# Design review of an antibody Fv against a DUF968 domain-containing protein

A tyrosine flanked by glycines in a loop is the most distinctive residue at this site on the target, a DUF968 domain-containing protein. A second loop and several helical residues complete the surface.

Target sequence: MSKKRATKAERKHMDRVTALGCIVCTQLGYSDSPAGIHHIRAGQGTGQRADHYHTIPLCPIHHQTGGYGVAYHAGPQVWENNFGTESELLVQVMYELEGKKYA

Starting Fv: VH: EVKLVESEGGLVQPGSSMKFSCTASGFSLSKGYMAWVRQVPGKGLEWVANINVDGSRIDYLDSLKSRFIISRDNAKNILYLQMSSLKSEDTATYYCARVDKYLVLDYWGQGTTLTVSS VL: DIVMTQSQKFMSTSVGDRVSVTCKASQNIGNGVAWYQQKPGQSPKALIYSASNRFSGVPDRFTGSGSGTDFTLTINNVQSEDLAYFCQQVVLRRITFGGGTKLEIK

Co-folded model of the target and the binder:
Amino acid sequence: MSKKRATKAERKHMDRVTALGCIVCTQLGYSDSPAGIHHIRAGQGTGQRADHYHTIPLCPIHHQTGGYGVAYHAGPQVWENNFGTESELLVQVMYELEGKKYA
Amino acid sequence: EVKLVESEGGLVQPGSSMKFSCTASGFSLSKGYMAWVRQVPGKGLEWVANINVDGSRIDYLDSLKSRFIISRDNAKNILYLQMSSLKSEDTATYYCARVDKYLVLDYWGQGTTLTVSS
Amino acid sequence: DIVMTQSQKFMSTSVGDRVSVTCKASQNIGNGVAWYQQKPGQSPKALIYSASNRFSGVPDRFTGSGSGTDFTLTINNVQSEDLAYFCQQVVLRRITFGGGTKLEIK
Repeated sequence: MSKKRATKAERKHMDRVTALGCIVCTQLGYSDSPAGIHHIRAGQGTGQRADHYHTIPLCPIHHQTGGYGVAYHAGPQVWENNFGTESELLVQVMYELEGKKYA
Repeated sequence: EVKLVESEGGLVQPGSSMKFSCTASGFSLSKGYMAWVRQVPGKGLEWVANINVDGSRIDYLDSLKSRFIISRDNAKNILYLQMSSLKSEDTATYYCARVDKYLVLDYWGQGTTLTVSS
Repeated sequence: DIVMTQSQKFMSTSVGDRVSVTCKASQNIGNGVAWYQQKPGQSPKALIYSASNRFSGVPDRFTGSGSGTDFTLTINNVQSEDLAYFCQQVVLRRITFGGGTKLEIK
């Protein structure tokens, strides 16, 4: 579903997430790849506010256009086998955001 | 410019061990998802192993995983392949290569030849 | 494991010809194939990703097509002798290649 009405705090969080760069590109050794927001699908069933905090940064290649095994939306299970589950990557994102809290 | 250079190859006897190195320049190896691939002269390519940027995930061709070890020294910008209990079927040119955003091997070294002969 | 089969190992051709190299996957892999060129005495060079997209600097005479299990690299205006072409599945971390197809220019 669309995430149309993020609060100021939620937008700030998602800006910090995108500033990390694509988390899959980082695994592959490509830093600073421009990223958008991917709202994870694992465990989601309610709460639109929680969805904005359950986000990981993906570039267009690893989100939508990279093909089977490379883009999440081309094949989520094979993608997770290659790069990690959405939940694992979210934990990594949250760890990285805590490390940058004082910057 | 990205460049990968494998160490000198050699002729060894069956049962021997050998270690290849691959020196990276033009990029930090700490940002390199890397692989080893081998090729018997006149034949096709066979993937040997890959290793992610920090070494936390390593995959091997099943038939080689008891005898081959991929490793990396990011401070020295060097990738390694340690090979033990070598057999004549391990005779090949060995390439180090970098994996790109599409999981394609976009940069290859020039290759180094291992000959295992009795 | 995903087996990649290139059924033609050798193809005779001439400079200027159009030639098609085929690759078959043992299971449906969507567009998850890459193509490589290898010249004698050199390491492979990547040409095509995601079945049909050329890497930067690759001439447009190289065209990739197909999806699912059947893939084709079409080479227009052949210009080299003794070149080899290999396919690769890019779906699994356990990389597999086709056996290769070698062009011999008459």

Every structure and outcome here is computed rather than measured, with binding assessed from the interfaces of predicted complexes. HC and LC mark the binder's heavy and light chains, each numbered sequentially.

At the start, HC Leu103 in CDR-H3 rests against a hydrophobic patch formed by target Leu28, Val70 and Phe83, while the light chain hydrogen-bonds to the loop carrying target Tyr68. Each mutant is built on and compared with the working design, the best so far.

1. HC Leu103Gly with LC Val90Arg ranks far worse. No reliable complex is predicted. Glycine removes the side chain covering the hydrophobic patch, and arginine brings bulk and charge to a CDR-L3 position that only grazed target Tyr68 and Val70. Either replacement could be responsible.

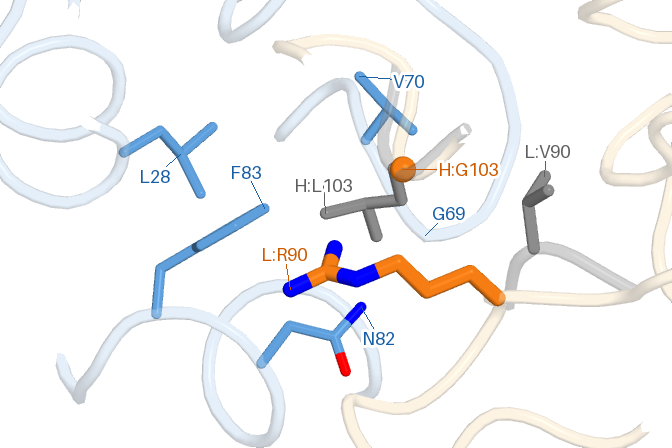
HC Leu103Gly and LC Val90Arg, with old side chains in gray, new in orange, and target Leu28, Val70, Asn82 and Phe83 in blue. In every panel, a dashed line is a polar contact in that particular model; a bond that most other predictions lack is treated as absent in the text.

2. HC Gly32Ala sends computed binding sharply down. This CDR-H1 glycine lightly touches target Gly29, and the alanine version has no dependable pose. There may be no room for a methyl group, or the loop may need a backbone shape that favors glycine.

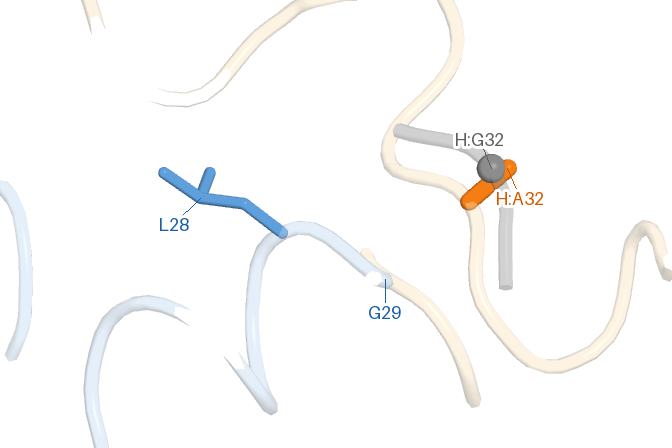
HC Gly32Ala beside target Leu28 and Gly29.

3. HC Arg57Ser with HC Leu103Met is computed to be strongly unfavorable. The CDR-H2 arginine only brushes target Asn82, whereas the leucine sits against the hydrophobic patch. Flexible methionine may fit there less well than branched leucine, but the mutant's placement is uncertain and the two effects cannot be separated.

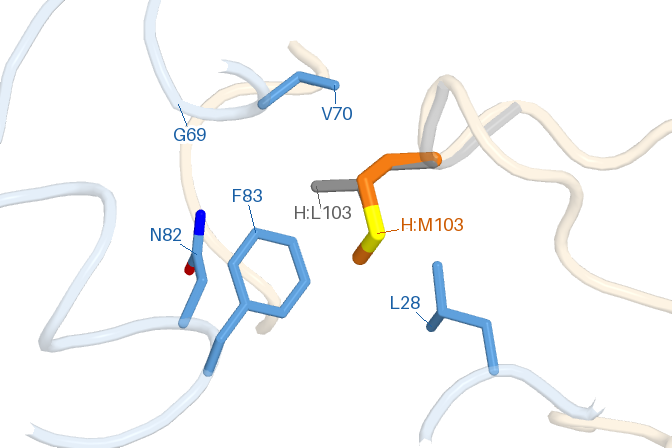
HC Leu103Met with target Leu28, Val70 and Phe83.

4. HC Lys101Glu ranks much worse. The CDR-H3 lysine lies against target Cys25 and Tyr30, with its backbone hydrogen-bonded to target His62. Glutamate could in principle keep that bond, yet no credible complex emerges, which suggests that its negative charge or shorter hydrocarbon stretch is the problem.

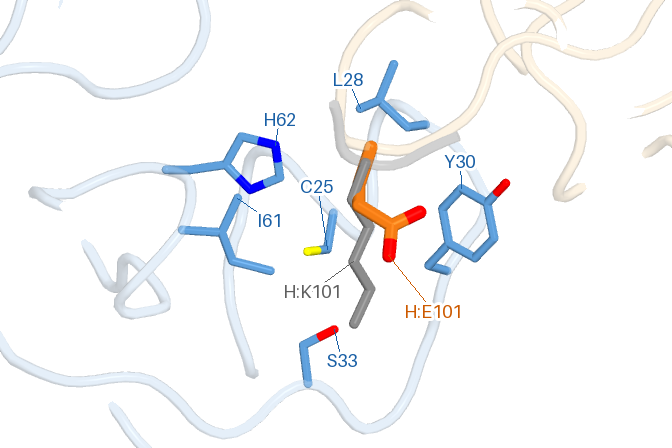
HC Lys101Glu among target Cys25, Tyr30, Ile61 and His62.

5. With LC Gly30Asn, computed binding goes up. Glycine has no consistent target contact at this CDR-L1 position, while asparagine packs against target Tyr68. LC Arg93 also trades its contact with target Asn82 for a hydrogen bond to the backbone of target Asn81. The added surface against the tyrosine plausibly helps, and the replacement joins the working design.

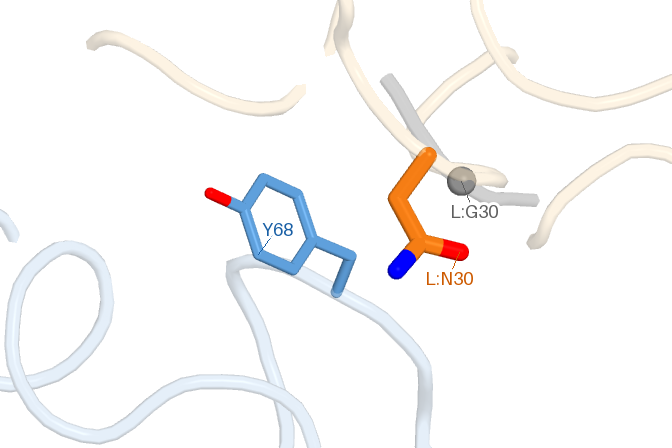
LC Gly30Asn next to target Tyr68.

6. LC Asn31Lys is computed to be highly unfavorable. The CDR-L1 asparagine hydrogen-bonds to the backbone of target Tyr68, and with lysine the Fv cannot be placed reliably. A long, charged side chain probably cannot reproduce the short amide's bonding geometry.

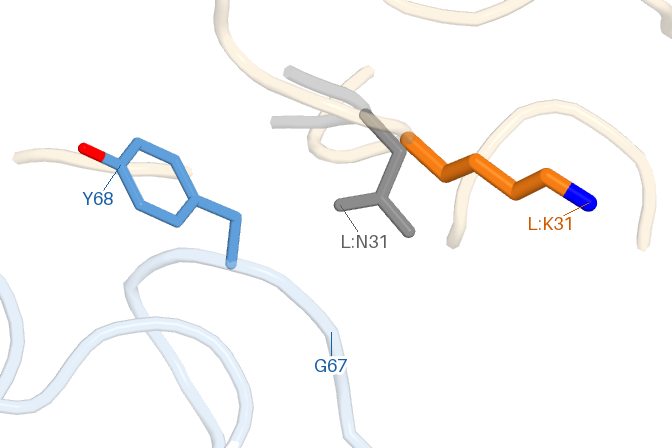
LC Asn31Lys with target Gly67 and Tyr68.

7. HC Leu103Phe lowers computed binding steeply. Phenylalanine still meets target Leu28 and Phe83 but loses target Val70, and LC Val91 loses its packing against target Val78. Hydrophobicity alone seems insufficient, since the larger, flat ring reaches less of the patch than leucine does.

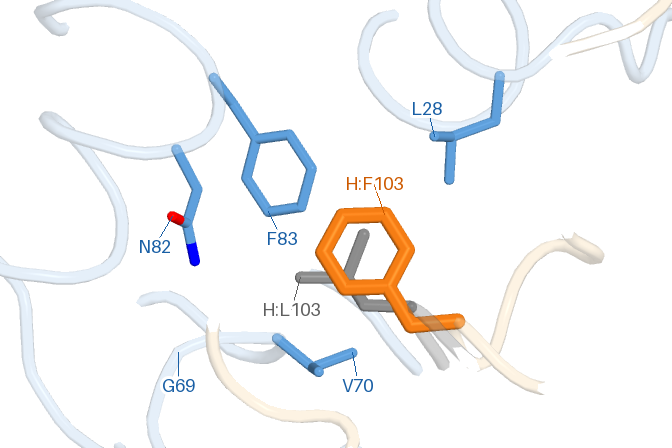
HC Leu103Phe near target Leu28, Val70 and Phe83.

8. LC Ile29Val leaves computed binding about level. Both side chains only skim target Tyr68 from CDR-L1. HC Val53 gains contact with target Gln27, while LC Arg93 returns to target Asn82 and gives up its bond to target Asn81. These shifts may offset each other, and the working design keeps isoleucine.

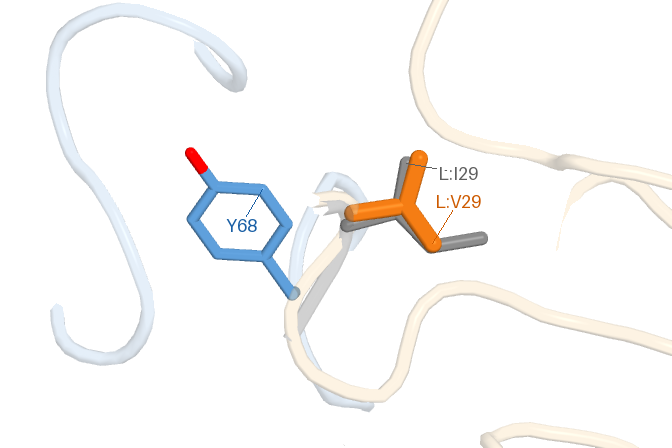
LC Ile29Val beside target Tyr68.

9. HC Leu103Tyr ranks far below the working design. Leucine's contacts with the hydrophobic patch give way to an uncertain pose. Together with the phenylalanine result, this suggests that an aromatic ring fits poorly here, and burying a hydroxyl may add a further cost.

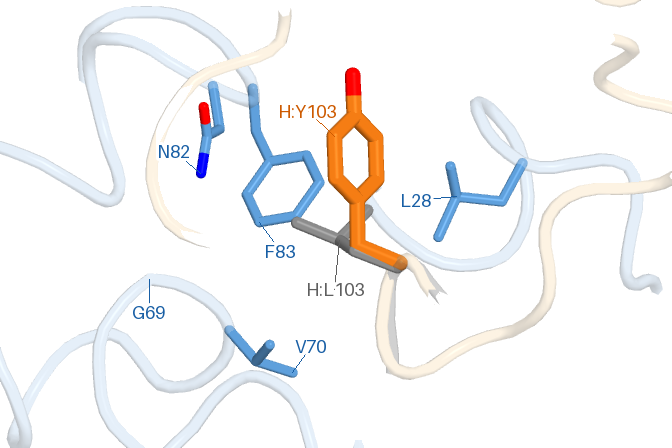
HC Leu103Tyr with target Leu28, Val70 and Phe83.

10. LC Ser50Gly ranks about the same. The CDR-L2 serine's hydrogen bond to the backbone of target Gly66 disappears, and glycine makes no lasting contact in its place. The bond apparently contributes little, perhaps because water serves as well. Serine stays.

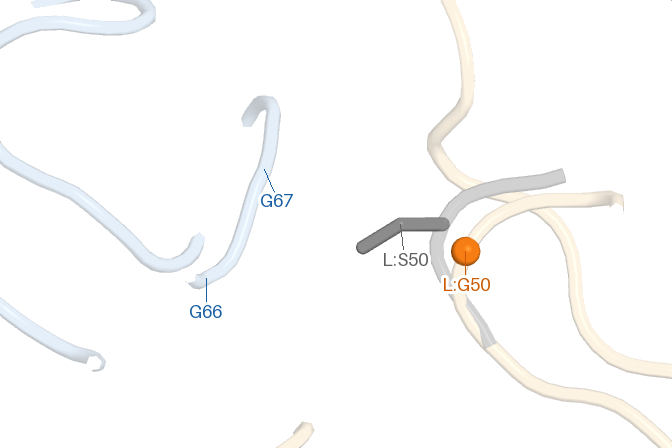
LC Ser50Gly alongside target Gly66 and Gly67.

11. LC Ile29Phe sends computed binding sharply up. Like isoleucine, the ring only grazes target Tyr68, so direct contact does not explain the gain. In CDR-L3, LC Leu92 now packs against target Asn82 and hydrogen-bonds to it through its own backbone. Meanwhile LC Val91 loses its packing against target Tyr68 and Val78, as does HC Tyr102 against target Gly66. The larger residue may reseat the neighboring loops, and it is carried forward.

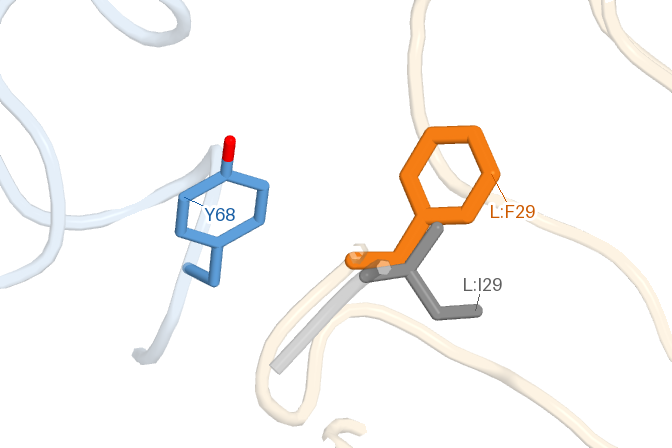
LC Ile29Phe next to target Tyr68.

12. HC Lys101Arg with LC Asn28Gly ranks worse. Arginine preserves the contact with target Tyr30 and the backbone bond to target His62, and also reaches target Ile61. Glycine gives up a faint contact with target Tyr68 and may loosen CDR-L1. The added contact does not make the pair favorable, though neither replacement can be blamed individually.

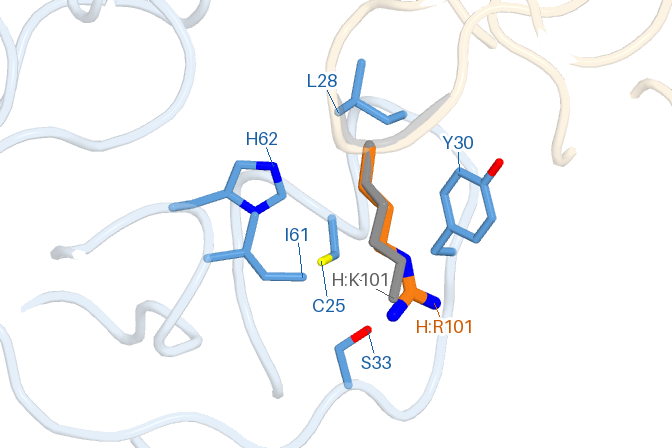
HC Lys101Arg among target Tyr30, Ile61 and His62.

13. For HC Tyr102Met with LC Gly32Met, computed binding falls a long way. The CDR-H3 tyrosine rests on target Ile61 and the CDR-L1 glycine lies just within reach of target Tyr68, but the mutant yields no trustworthy pose. Loss of the ring, crowding at the glycine position, or both could account for this.

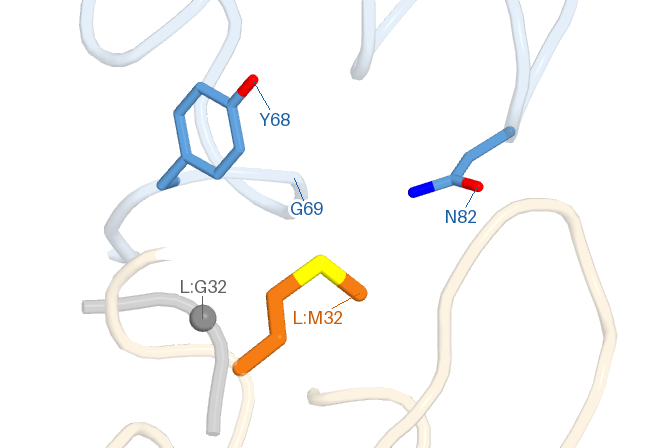
LC Gly32Met with target Tyr68, Gly69 and Asn82.

14. HC Lys31Arg with LC Val91Asn is computed to be favorable. In CDR-H1, arginine keeps lysine's contact with target Gly29 and its hydrogen bond to target Ser31. In CDR-L3, valine's light contacts with target Val78, Asn81 and Asn82 narrow to Asn82 alone. The gain may arise elsewhere, as LC Leu92 now reaches target Leu28 and Phe83, and HC Tyr102 regains target Gly66. Both replacements enter the working design, their separate contributions unknown.

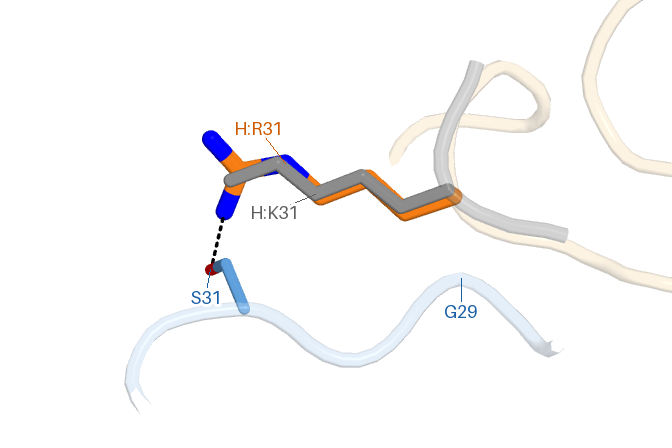
HC Lys31Arg beside target Gly29 and Ser31.

15. HC Arg31Leu with HC Arg98Leu ranks much worse. HC Leu31 cannot hydrogen-bond to target Ser31 through its side chain and only brushes target Leu28 and Gly29. HC position 98, at the base of CDR-H3, stays marginal to target Tyr30. A new backbone bond from HC Val99 to target Tyr30 does not compensate, nor do contacts of HC Lys101 with target Ile61 and LC Arg93 with target Asn81. The lost bond may matter, but so may the removal of two positive charges or of support for CDR-H3.

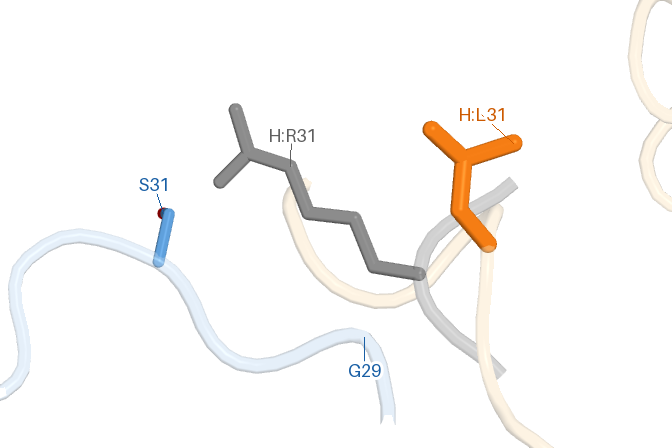
HC Arg31Leu near target Gly29 and Ser31.

The best design overall is mutant 14, which carries HC Lys31Arg, LC Ile29Phe, LC Gly30Asn and LC Val91Asn. It ranks far better than the start, and its interface is predicted with confidence.

Final Fv: VH: EVKLVESEGGLVQPGSSMKFSCTASGFSLSRGYMAWVRQVPGKGLEWVANINVDGSRIDYLDSLKSRFIISRDNAKNILYLQMSSLKSEDTATYYCARVDKYLVLDYWGQGTTLTVSS VL: DIVMTQSQKFMSTSVGDRVSVTCKASQNFNNGVAWYQQKPGQSPKALIYSASNRFSGVPDRFTGSGSGTDFTLTINNVQSEDLAYFCQQVNLRRITFGGGTKLEIK

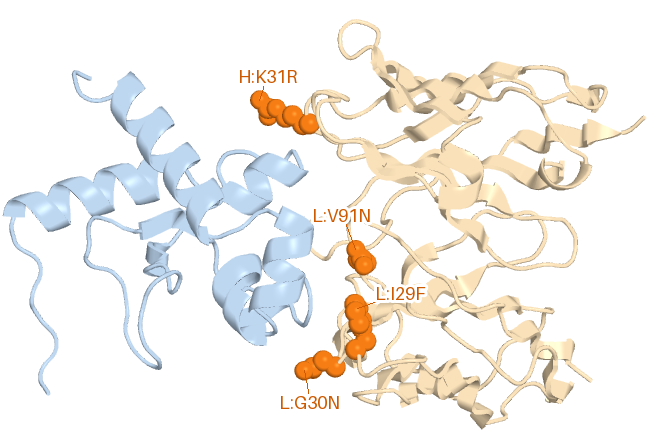
The whole final complex, with the target in pale blue, the binder in pale orange and the side chains that differ from the start as orange spheres.

At the patch formed by target Leu28, Val70 and Phe83, the predictions favor leucine at HC 103, with HC Tyr33 and LC Leu92 adding cover. Around target Tyr68 they favor phenylalanine at LC 29 and asparagine at LC 30, both packed against it in the final model, plus asparagine at LC 31 to bond to its backbone. Along the target's other loop they favor lysine at HC 101, against target Tyr30 and nearby His62, and a long, basic hydrogen-bond donor at HC 31 for target Ser31.

The predictions argue against aromatic rings at HC 103, glutamate at HC 101, lysine at LC 31 and even the small step from glycine to alanine at HC 32. HC Arg98, HC Tyr102, LC Gly32 and LC Val90 are also worth keeping, although that evidence comes only from paired replacements. LC Ser50 can lose its side chain with little computed effect.